Q: The target is an ArsR/SmtB family transcription factor from Brevibacterium oceani: MPNADADERDDAVFKALANPTRRRILDLVRTGPLSTGEVCEAFPDLDRTTVLQHIRVLEGAELLTGRKEGRTRQLALAPLPIKRIHDRWIDDYTRAAVGLLARLDDET

The starting binder is a nanobody: QVQLQESGGGLVQAGGSLRLSCAASGSSVRNSIMTWYRQAPGKQREWVATMFSDGEILYASSVEGRFTLSRDNAKNTVYLQMNSLKPEDTAVYYCNLGLGLDTYWGQGTQVTVSS

Folding the sequences together gives this model.
């Protein structure tokens, strides 16, 4: 029950990050505010509909938040889901791998 | 402490060129995400261009093909070369340095393009 919701949130984050355009969108918006229109225009080789779909996937993973400011929608990075993935999946396994390498490098 | 100093703004005729500079101290432009924004009077701040630490550059559609970002790591400076300037490019241009989740802003440099 509670663990199923956490697994679904993790899956959404991994799926959202498994795309190079979506990762670039995250890097772009973390430096300061960009409107949805500005993000779409940053990728001229992609249709606007395609970029909007990427934005929706990122919002569904809670990696982006949108806020209406006048007539535009401003996008901001929400980094907490990445920290949860790091703490649960990356940091733990990196610590284990470092410990294994230290044991394997033990020359006596 | 990170500090940014923009320079190179001024008055120019439509069709002309300017080169803006953003000199950084207290952090390396090489390891940072460098962004230019602009703000015209009475308008919201507008994204212009971003250079990522790996050297990839993205431009707003309104400036693509006319503006070029570049970086000189030895001088710890980024440049915005602005060609084929139009009156609608008139704005205060701001440099931004992003490092992790921290961002730092310059004071801005005025660009005025007369018709």
């Amino acid at each position: 029950m509670p663990n199923a919701d956490a697994d679904e949130r993790d899956d959404a984050v991994f799926k959202a990050l498994a795309n190079p355009t979506r990762r670039r969108i995250l890097d772009l918006v973390r430096t300061g505010p960009l409107s949805t229109g500005e993000v779409c225009e940053a990728f001229p080789d992609l249709d606007r509909t395609t970029v909007l779909q990427h934005i929706r996937v990122l919002e569904g993973a809670e990696l982006l938040t949108g806020r209406k400011e006048g007539r535009t929608r401003q996008l901001a990075l929400a980094p907490l889901p990445i920290k949860r993935i790091h703490d649960r999946w990356i940091d733990d396994y990196t610590r284990a791998a470092v410990g294994l390498l230290a044991r394997l490098d033990d020359e006596t | 402490q990170v500090q940014l100093q923009e320079s190179g703004g001024g008055l120019v005729q439509a069709g002309g060129s300017l080169r803006l500079s953003c000199a950084a101290s207290g952090s390396s432009v090489r390891n940072s995400i460098m962004t230019w924004y602009r703000q015209a009077p009475g308008k919201q701040r507008e994204w212009v261009a971003t250079m990522f630490s790996d050297g990839e550059i993205l431009y707003a559609s309104s400036v693509e093909g006319r503006f070029t970002l570049s970086r000189d790591n030895a001088k710890n400076t980024v440049y915005l070369q602005m060609n084929s300037l139009k009156p609608e490019d008139t704005a205060v241009y701001y440099c931004n340095l992003g490092l992790g989740l921290d961002t730092y802003w310059g004071q801005g440099t005025q660009v005025t393009v007369s018709s």

Where do they meet?

A: On a largely helical patch. Numbering each chain sequentially, without an antibody scheme, binder W47, T50 and F52 surround target L28. Binder D54 and E56 form salt bridges with target R24, while binder T35 and Y37 hydrogen-bond to target T31 and the G32 backbone, respectively. Every structure and binding effect here is computed, not measured.

Q: Binder T50 touches target L28, F52 covers target R24, D27 and L28, and G100 grazes target R30. What does T50S/F52M/G100Q do?

A: It is predicted to be harmful. The nanobody sits differently, with M52 against target L52 and R56, and Q100 making a backbone hydrogen bond with target Q53. Losing a methyl and a ring may loosen the original site, though no change is tested alone.

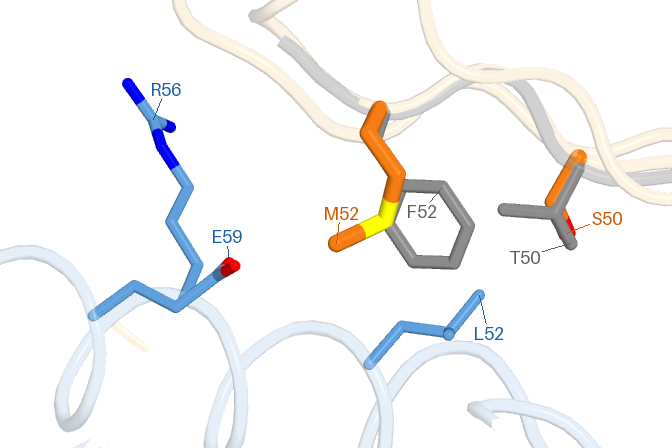
F52M/T50S near target L52, R56 and E59, with the old binder laid onto the new pose: old side chains gray, new orange, target blue. Each close-up shows one of several predicted models, with close polar atoms joined by dashes; the text goes by what most predictions agree on, which may be fewer bonds.

Q: And L58M/L101F? In CDR2, L58 meets target L28, A42 and F43; in CDR3, L101 meets target P79.

A: The pair is predicted to be helpful and becomes the parent, the best design so far, on which further changes build. M58 trades target L28 for R24, and F101 spans target L77, P79 and I82. The ring plausibly covers that hydrophobic patch more fully.

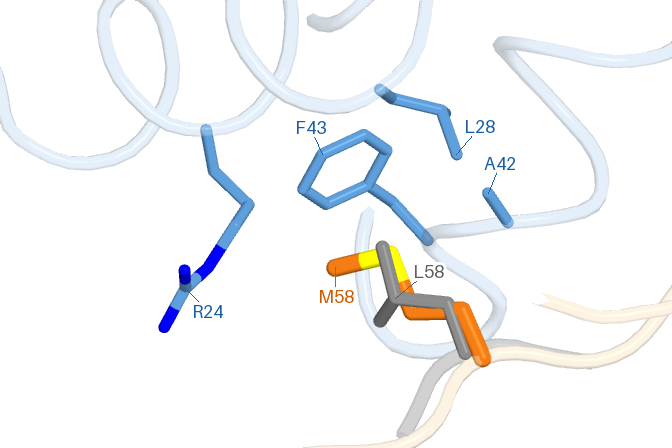
L58M among target R24, L28, A42 and F43.

Q: S32N/M58L/T103K reverses that methionine change. Binder S32 has no lasting contact, and T103 rests on target T31. What happens?

A: The predicted effect is harmful. L58 returns from target R24 to L28, N32 stays free, and K103 reaches only target T31. Binder Y37 loses target L34, which may contribute.

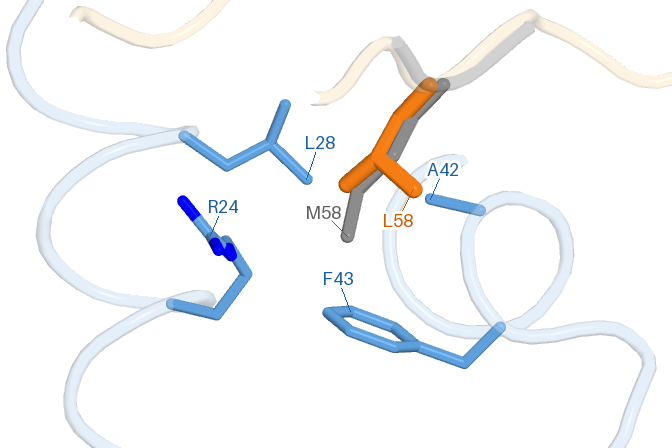
M58L among target R24, L28, A42 and F43.

Q: What about N96T/F101M? CDR3's N96 hydrogen-bonds to the backbone of target T31, and F101 covers the hydrophobic patch.

A: It is predicted to be harmless but no gain, so the parent stays. T96 only brushes target T31, and M101 keeps target L77 and P79 without I82. The lost contacts seem dispensable here.

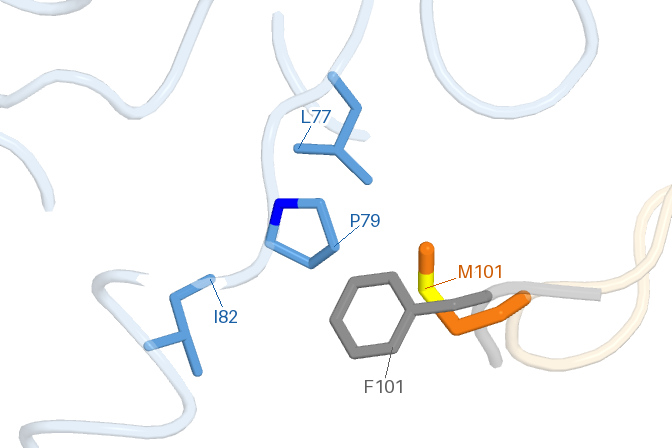
F101M beside target L77, P79 and I82.

Q: Binder D54 pairs with target R24, and G100 makes a backbone hydrogen bond with target R30. How does D54I/G100N fare?

A: It is predicted to be very harmful, leaving no reliable placement. Isoleucine cannot form the salt bridge, and asparagine may restrict the loop; either could be responsible.

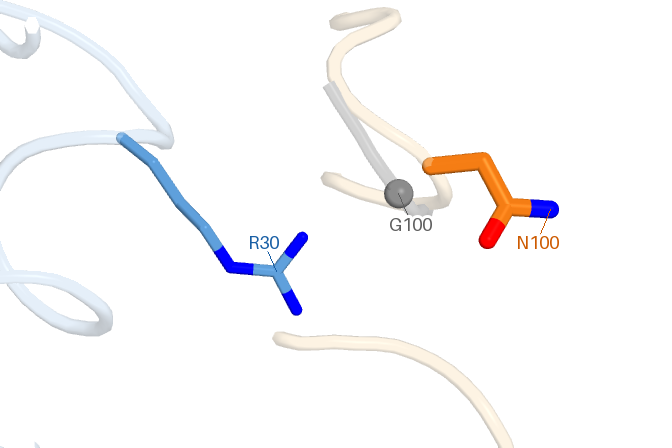
G100N near target R30, with the variant laid onto the parent's pose.

Q: And M58L/N96V/T103R? Binder M58 touches target R24, A42 and F43, while N96 and T103 both meet target T31.

A: This design is predicted to be helpful and becomes the parent. L58 keeps target A42 and F43, and V96 lies against target T31 without a hydrogen bond. R103 stretches along target R30, T31 and G32, bonding to the V29 and R30 backbone. Binder T35 and Y37 also close against target T31, so snugger packing there may explain the gain.

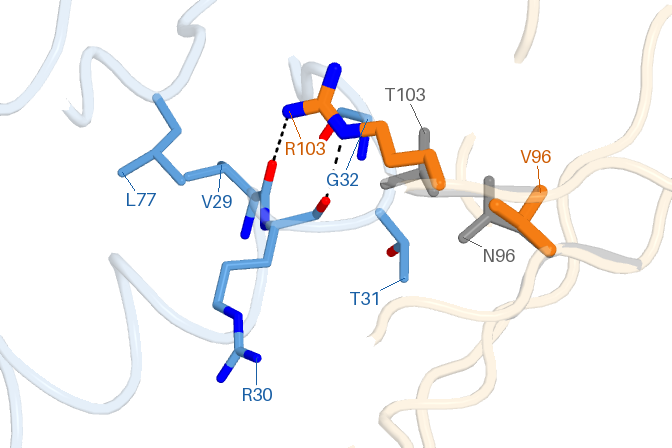
T103R/N96V with target V29, R30, T31, G32 and L77.

Q: Binder S32 and D102 lack stable contacts, and G98 skims target T31. What comes of S32N/G98A/D102G?

A: A harmless result in the prediction, with the parent retained. A98's methyl meets target R30 and T31 without evident net benefit, while N32 and G102 remain unengaged.

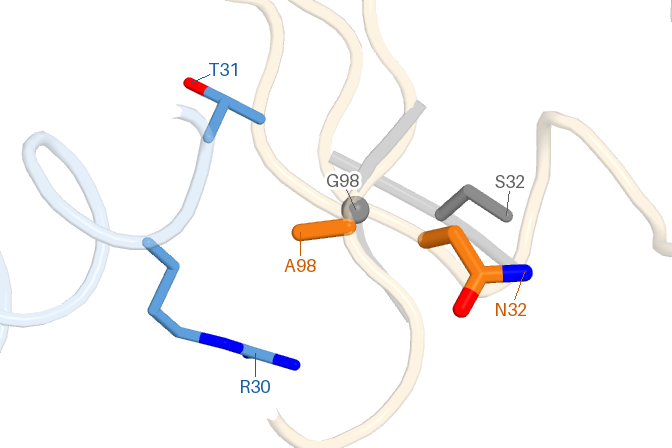
G98A/S32N with target R30 and T31.

Q: CDR1's I33 lies against target D27, R30 and T31, and R103 holds the target backbone. What about I33Y/R103K?

A: The prediction is very harmful, with no trustworthy bound arrangement. Tyrosine may be too bulky, and lysine may not reproduce arginine's hydrogen bonding, but their effects cannot be separated.

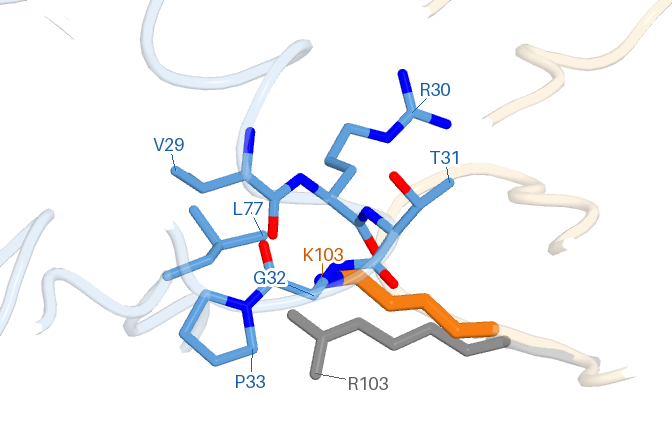
R103K laid onto the parent's pose, near target V29, R30, T31, G32, P33 and L77.

Q: And L58M/G98L/F101Y? Binder L58 touches target A42 and F43, G98 skims target T31, and F101 covers the hydrophobic patch.

A: Together they are predicted to be very harmful. M58 adds target R24 and L98 meets target R30 and T31, but Y101 keeps only target P79, and binder R103 loses part of its hold. The hydroxyl may suit the patch poorly, or leucine may crowd CDR3.

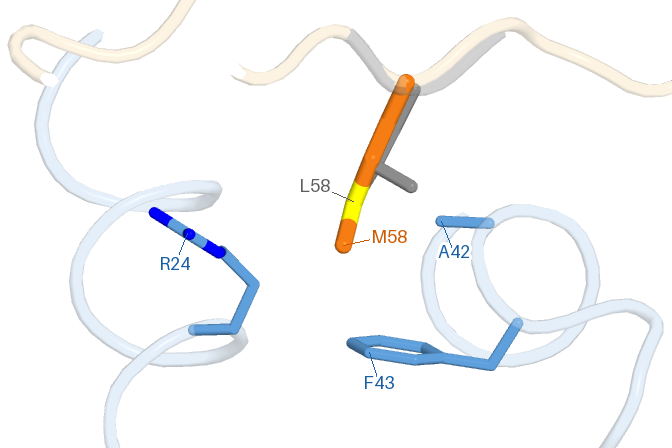
L58M beside target R24, A42 and F43.

Q: Binder T35 and V96 both press on target T31, T35 with a hydrogen bond. What does T35S/V96H do?

A: It comes out very harmful in the model. H96 bonds to the backbone of target T31, but S35 hardly reaches that residue, and binder I33 and Y37 lose packing. A new hydrogen bond apparently cannot make up for a disturbed fit.

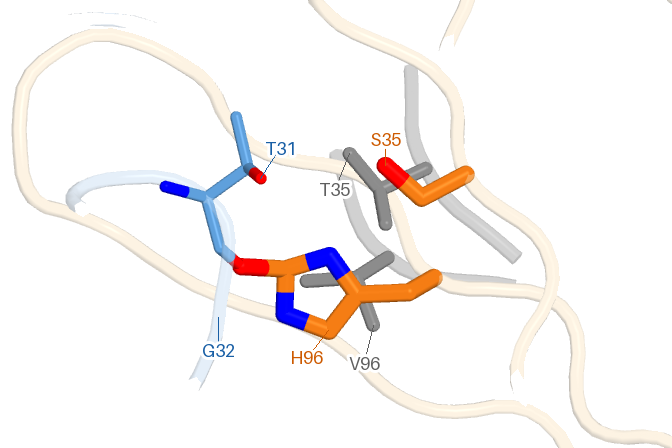
V96H/T35S beside target T31 and G32.

Q: What about I33K/R103W, replacing two binder residues that touch target R30 and T31?

A: That is predicted to be very harmful, and no dependable pose emerges. Lysine may be repelled by target R30, or tryptophan may not fit.

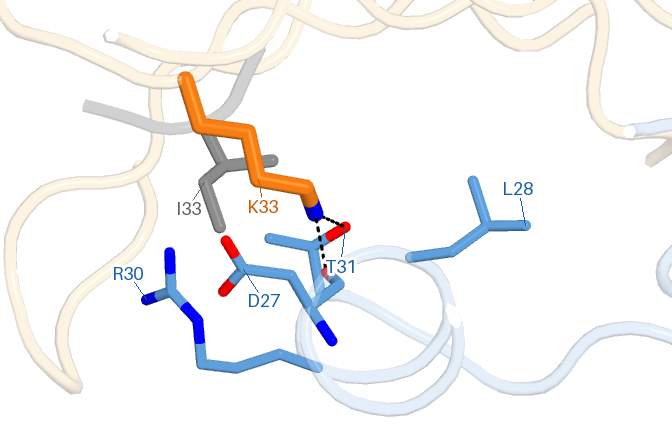
I33K near target D27, L28, R30 and T31.

Q: Binder L97 and G98 only graze target T31, while R103 bonds to the target backbone. How does L97I/G98A/R103F fare?

A: Predicted to be helpful, it becomes the parent. I97 remains marginal, A98 meets target R30, and F103 lies over target T31 and G32. Binder Y37 gains a bond to target T31's backbone, and L58 reaches target R24. A flat ring may suit the exposed glycine surface, making arginine's bonds unnecessary, though no change earns sole credit.

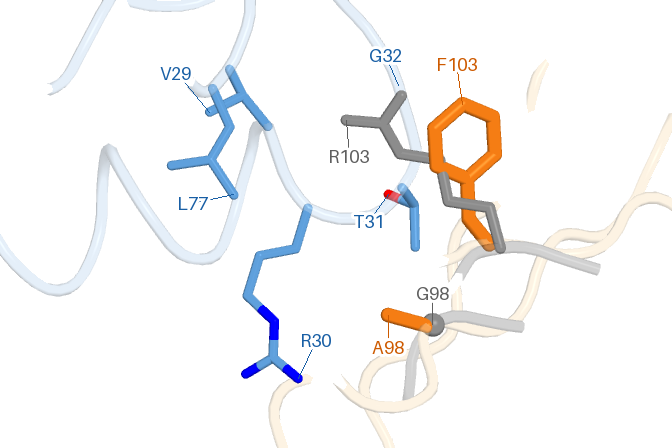
R103F/G98A with target V29, R30, T31, G32 and L77.

Q: And Y59M/G100E? Binder Y59 brushes target E41 and A42, and G100 has its backbone bond with target R30.

A: The pair is predicted to be harmful. Those contacts persist, but binder Y37 loses packing on target T31 and F101 loses target I82, suggesting an indirect cost.

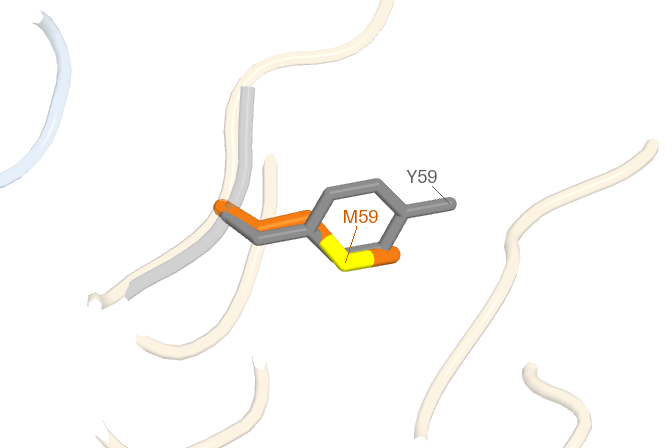
Y59M, with no target residue close enough to draw.

Q: D54L/E56D/G100R alters that same glycine and both salt bridges to target R24. What follows?

A: A very harmful predicted effect, without a credible pose. Removing one acid and shortening the other probably weakens the pairing, and binder R100 could also repel target R30.

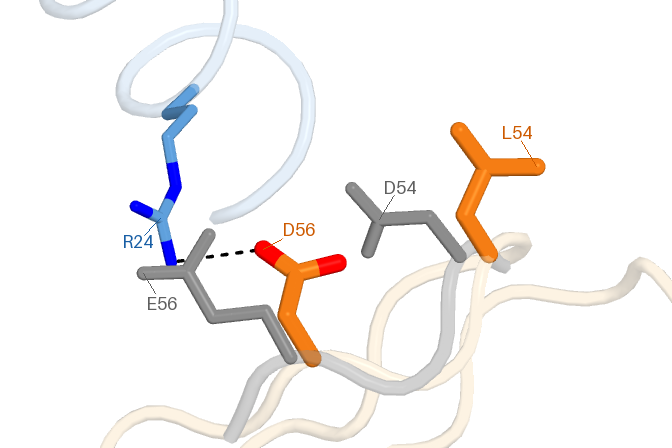
E56D/D54L laid onto the parent's pose, near target R24.

Q: What about T35H/E56Q/L58F? Binder T35 bonds to target T31, E56 pairs with target R24, and L58 touches target R24, A42 and F43.

A: This is predicted to be very harmful, and the placement becomes uncertain. Glutamine removes a charge, and the two rings may crowd their sites.

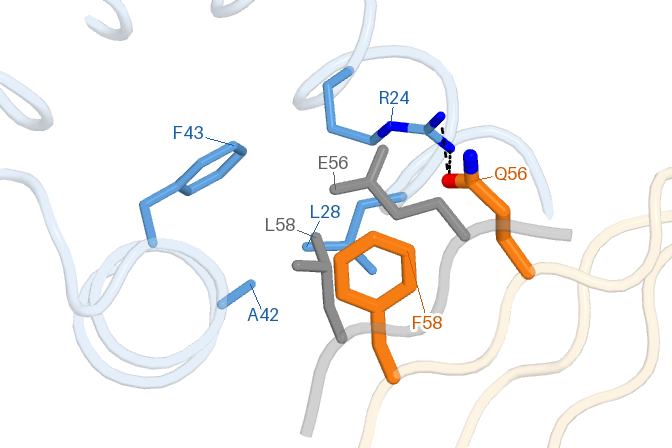
L58F/E56Q laid onto the parent's pose, near target R24, L28, A42 and F43.

Q: Binder T50 rests on target L28, and Y59 skirts target E41 and A42. What does T50Y/Y59L do?

A: The model finds it very harmful, with no convincing complex. Tyrosine may overfill threonine's space, although Y59L could contribute.

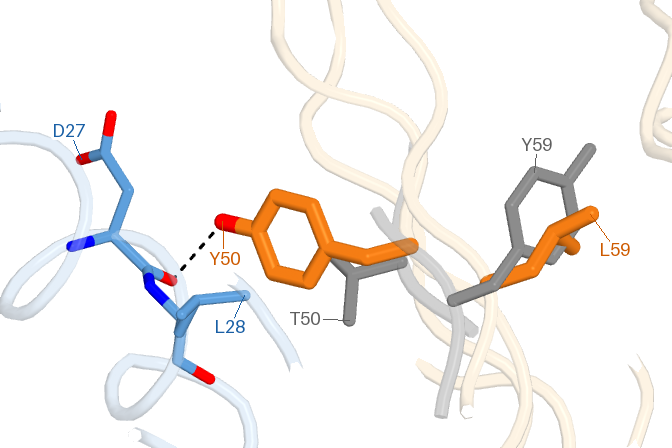
T50Y/Y59L laid onto the parent's pose, near target D27 and L28.

Q: And L58F/I97L/F103S? Binder L58 meets target R24, A42 and F43, I97 grazes target T31, and F103 covers target T31 and G32.

A: These changes are predicted to be very harmful. F58 swaps target R24 for L28, L97 stays marginal, and S103 loses target G32. Binder Y37 shifts away from target T31. Serine may cover too little, or F58 may nudge the interface out of place.

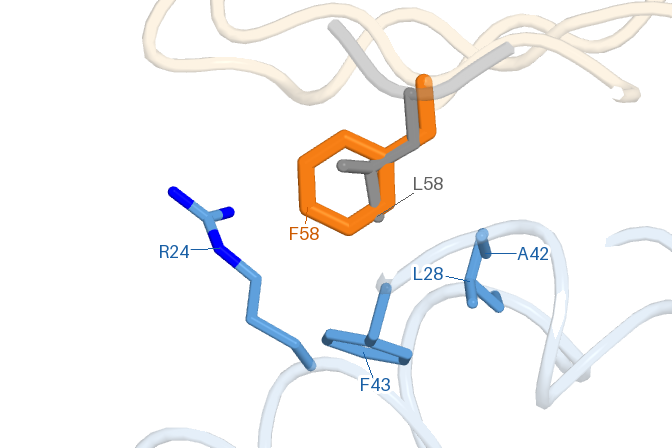
L58F among target R24, L28, A42 and F43.

Q: F52Y/L58M changes that same leucine and the ring lying on target R24, D27 and L28. How does it fare?

A: It is predicted to be very harmful. Y52 bonds to target R24's backbone but leaves target L28, and M58 keeps only target A42 and F43. Since L58M appears in an earlier helpful design, suspicion falls on the hydroxyl, which may pull the ring off its hydrophobic partner.

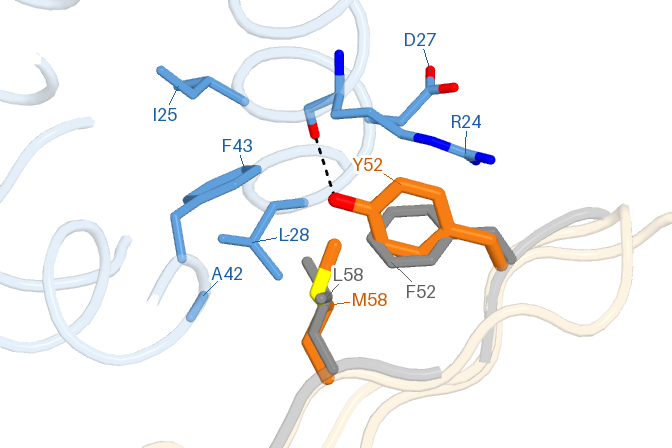
F52Y/L58M with target R24, I25, D27, L28, A42 and F43.

Q: Which design is best overall?

A: The one carrying N96V/L97I/G98A/L101F/T103F relative to the start, a set predicted to be very helpful, with a confidently modelled interface: QVQLQESGGGLVQAGGSLRLSCAASGSSVRNSIMTWYRQAPGKQREWVATMFSDGEILYASSVEGRFTLSRDNAKNTVYLQMNSLKPEDTAVYYCVIALGFDFYWGQGTQVTVSS

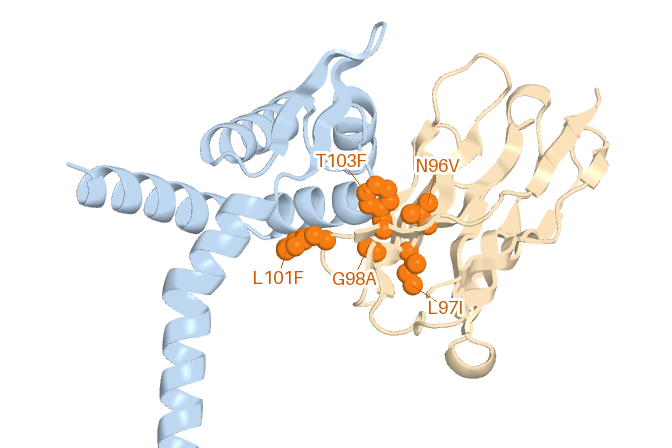
The final complex, target pale blue and binder pale orange, with side chains that differ from the start as orange spheres.

Q: What does this target want from a binder?

A: The predictions favor close packing around target R30, T31 and G32, supplied by binder I33, hydrogen-bonding T35 and Y37, compact V96 and A98, and a ring at 103. They favor a hydrophobic residue at binder 101, phenylalanine or methionine, against target L77 and P79. They also favor keeping binder acids D54 and E56 beside target R24, binder W47, T50 and F52 around target L28, and leucine or methionine at binder 58.

Designs fare poorly when they add bulk at binder 33, 35 or 50, put a hydroxyl on F52 or F101, remove the acids, or replace G100. Because the changes come in groups, each of these preferences is an inference.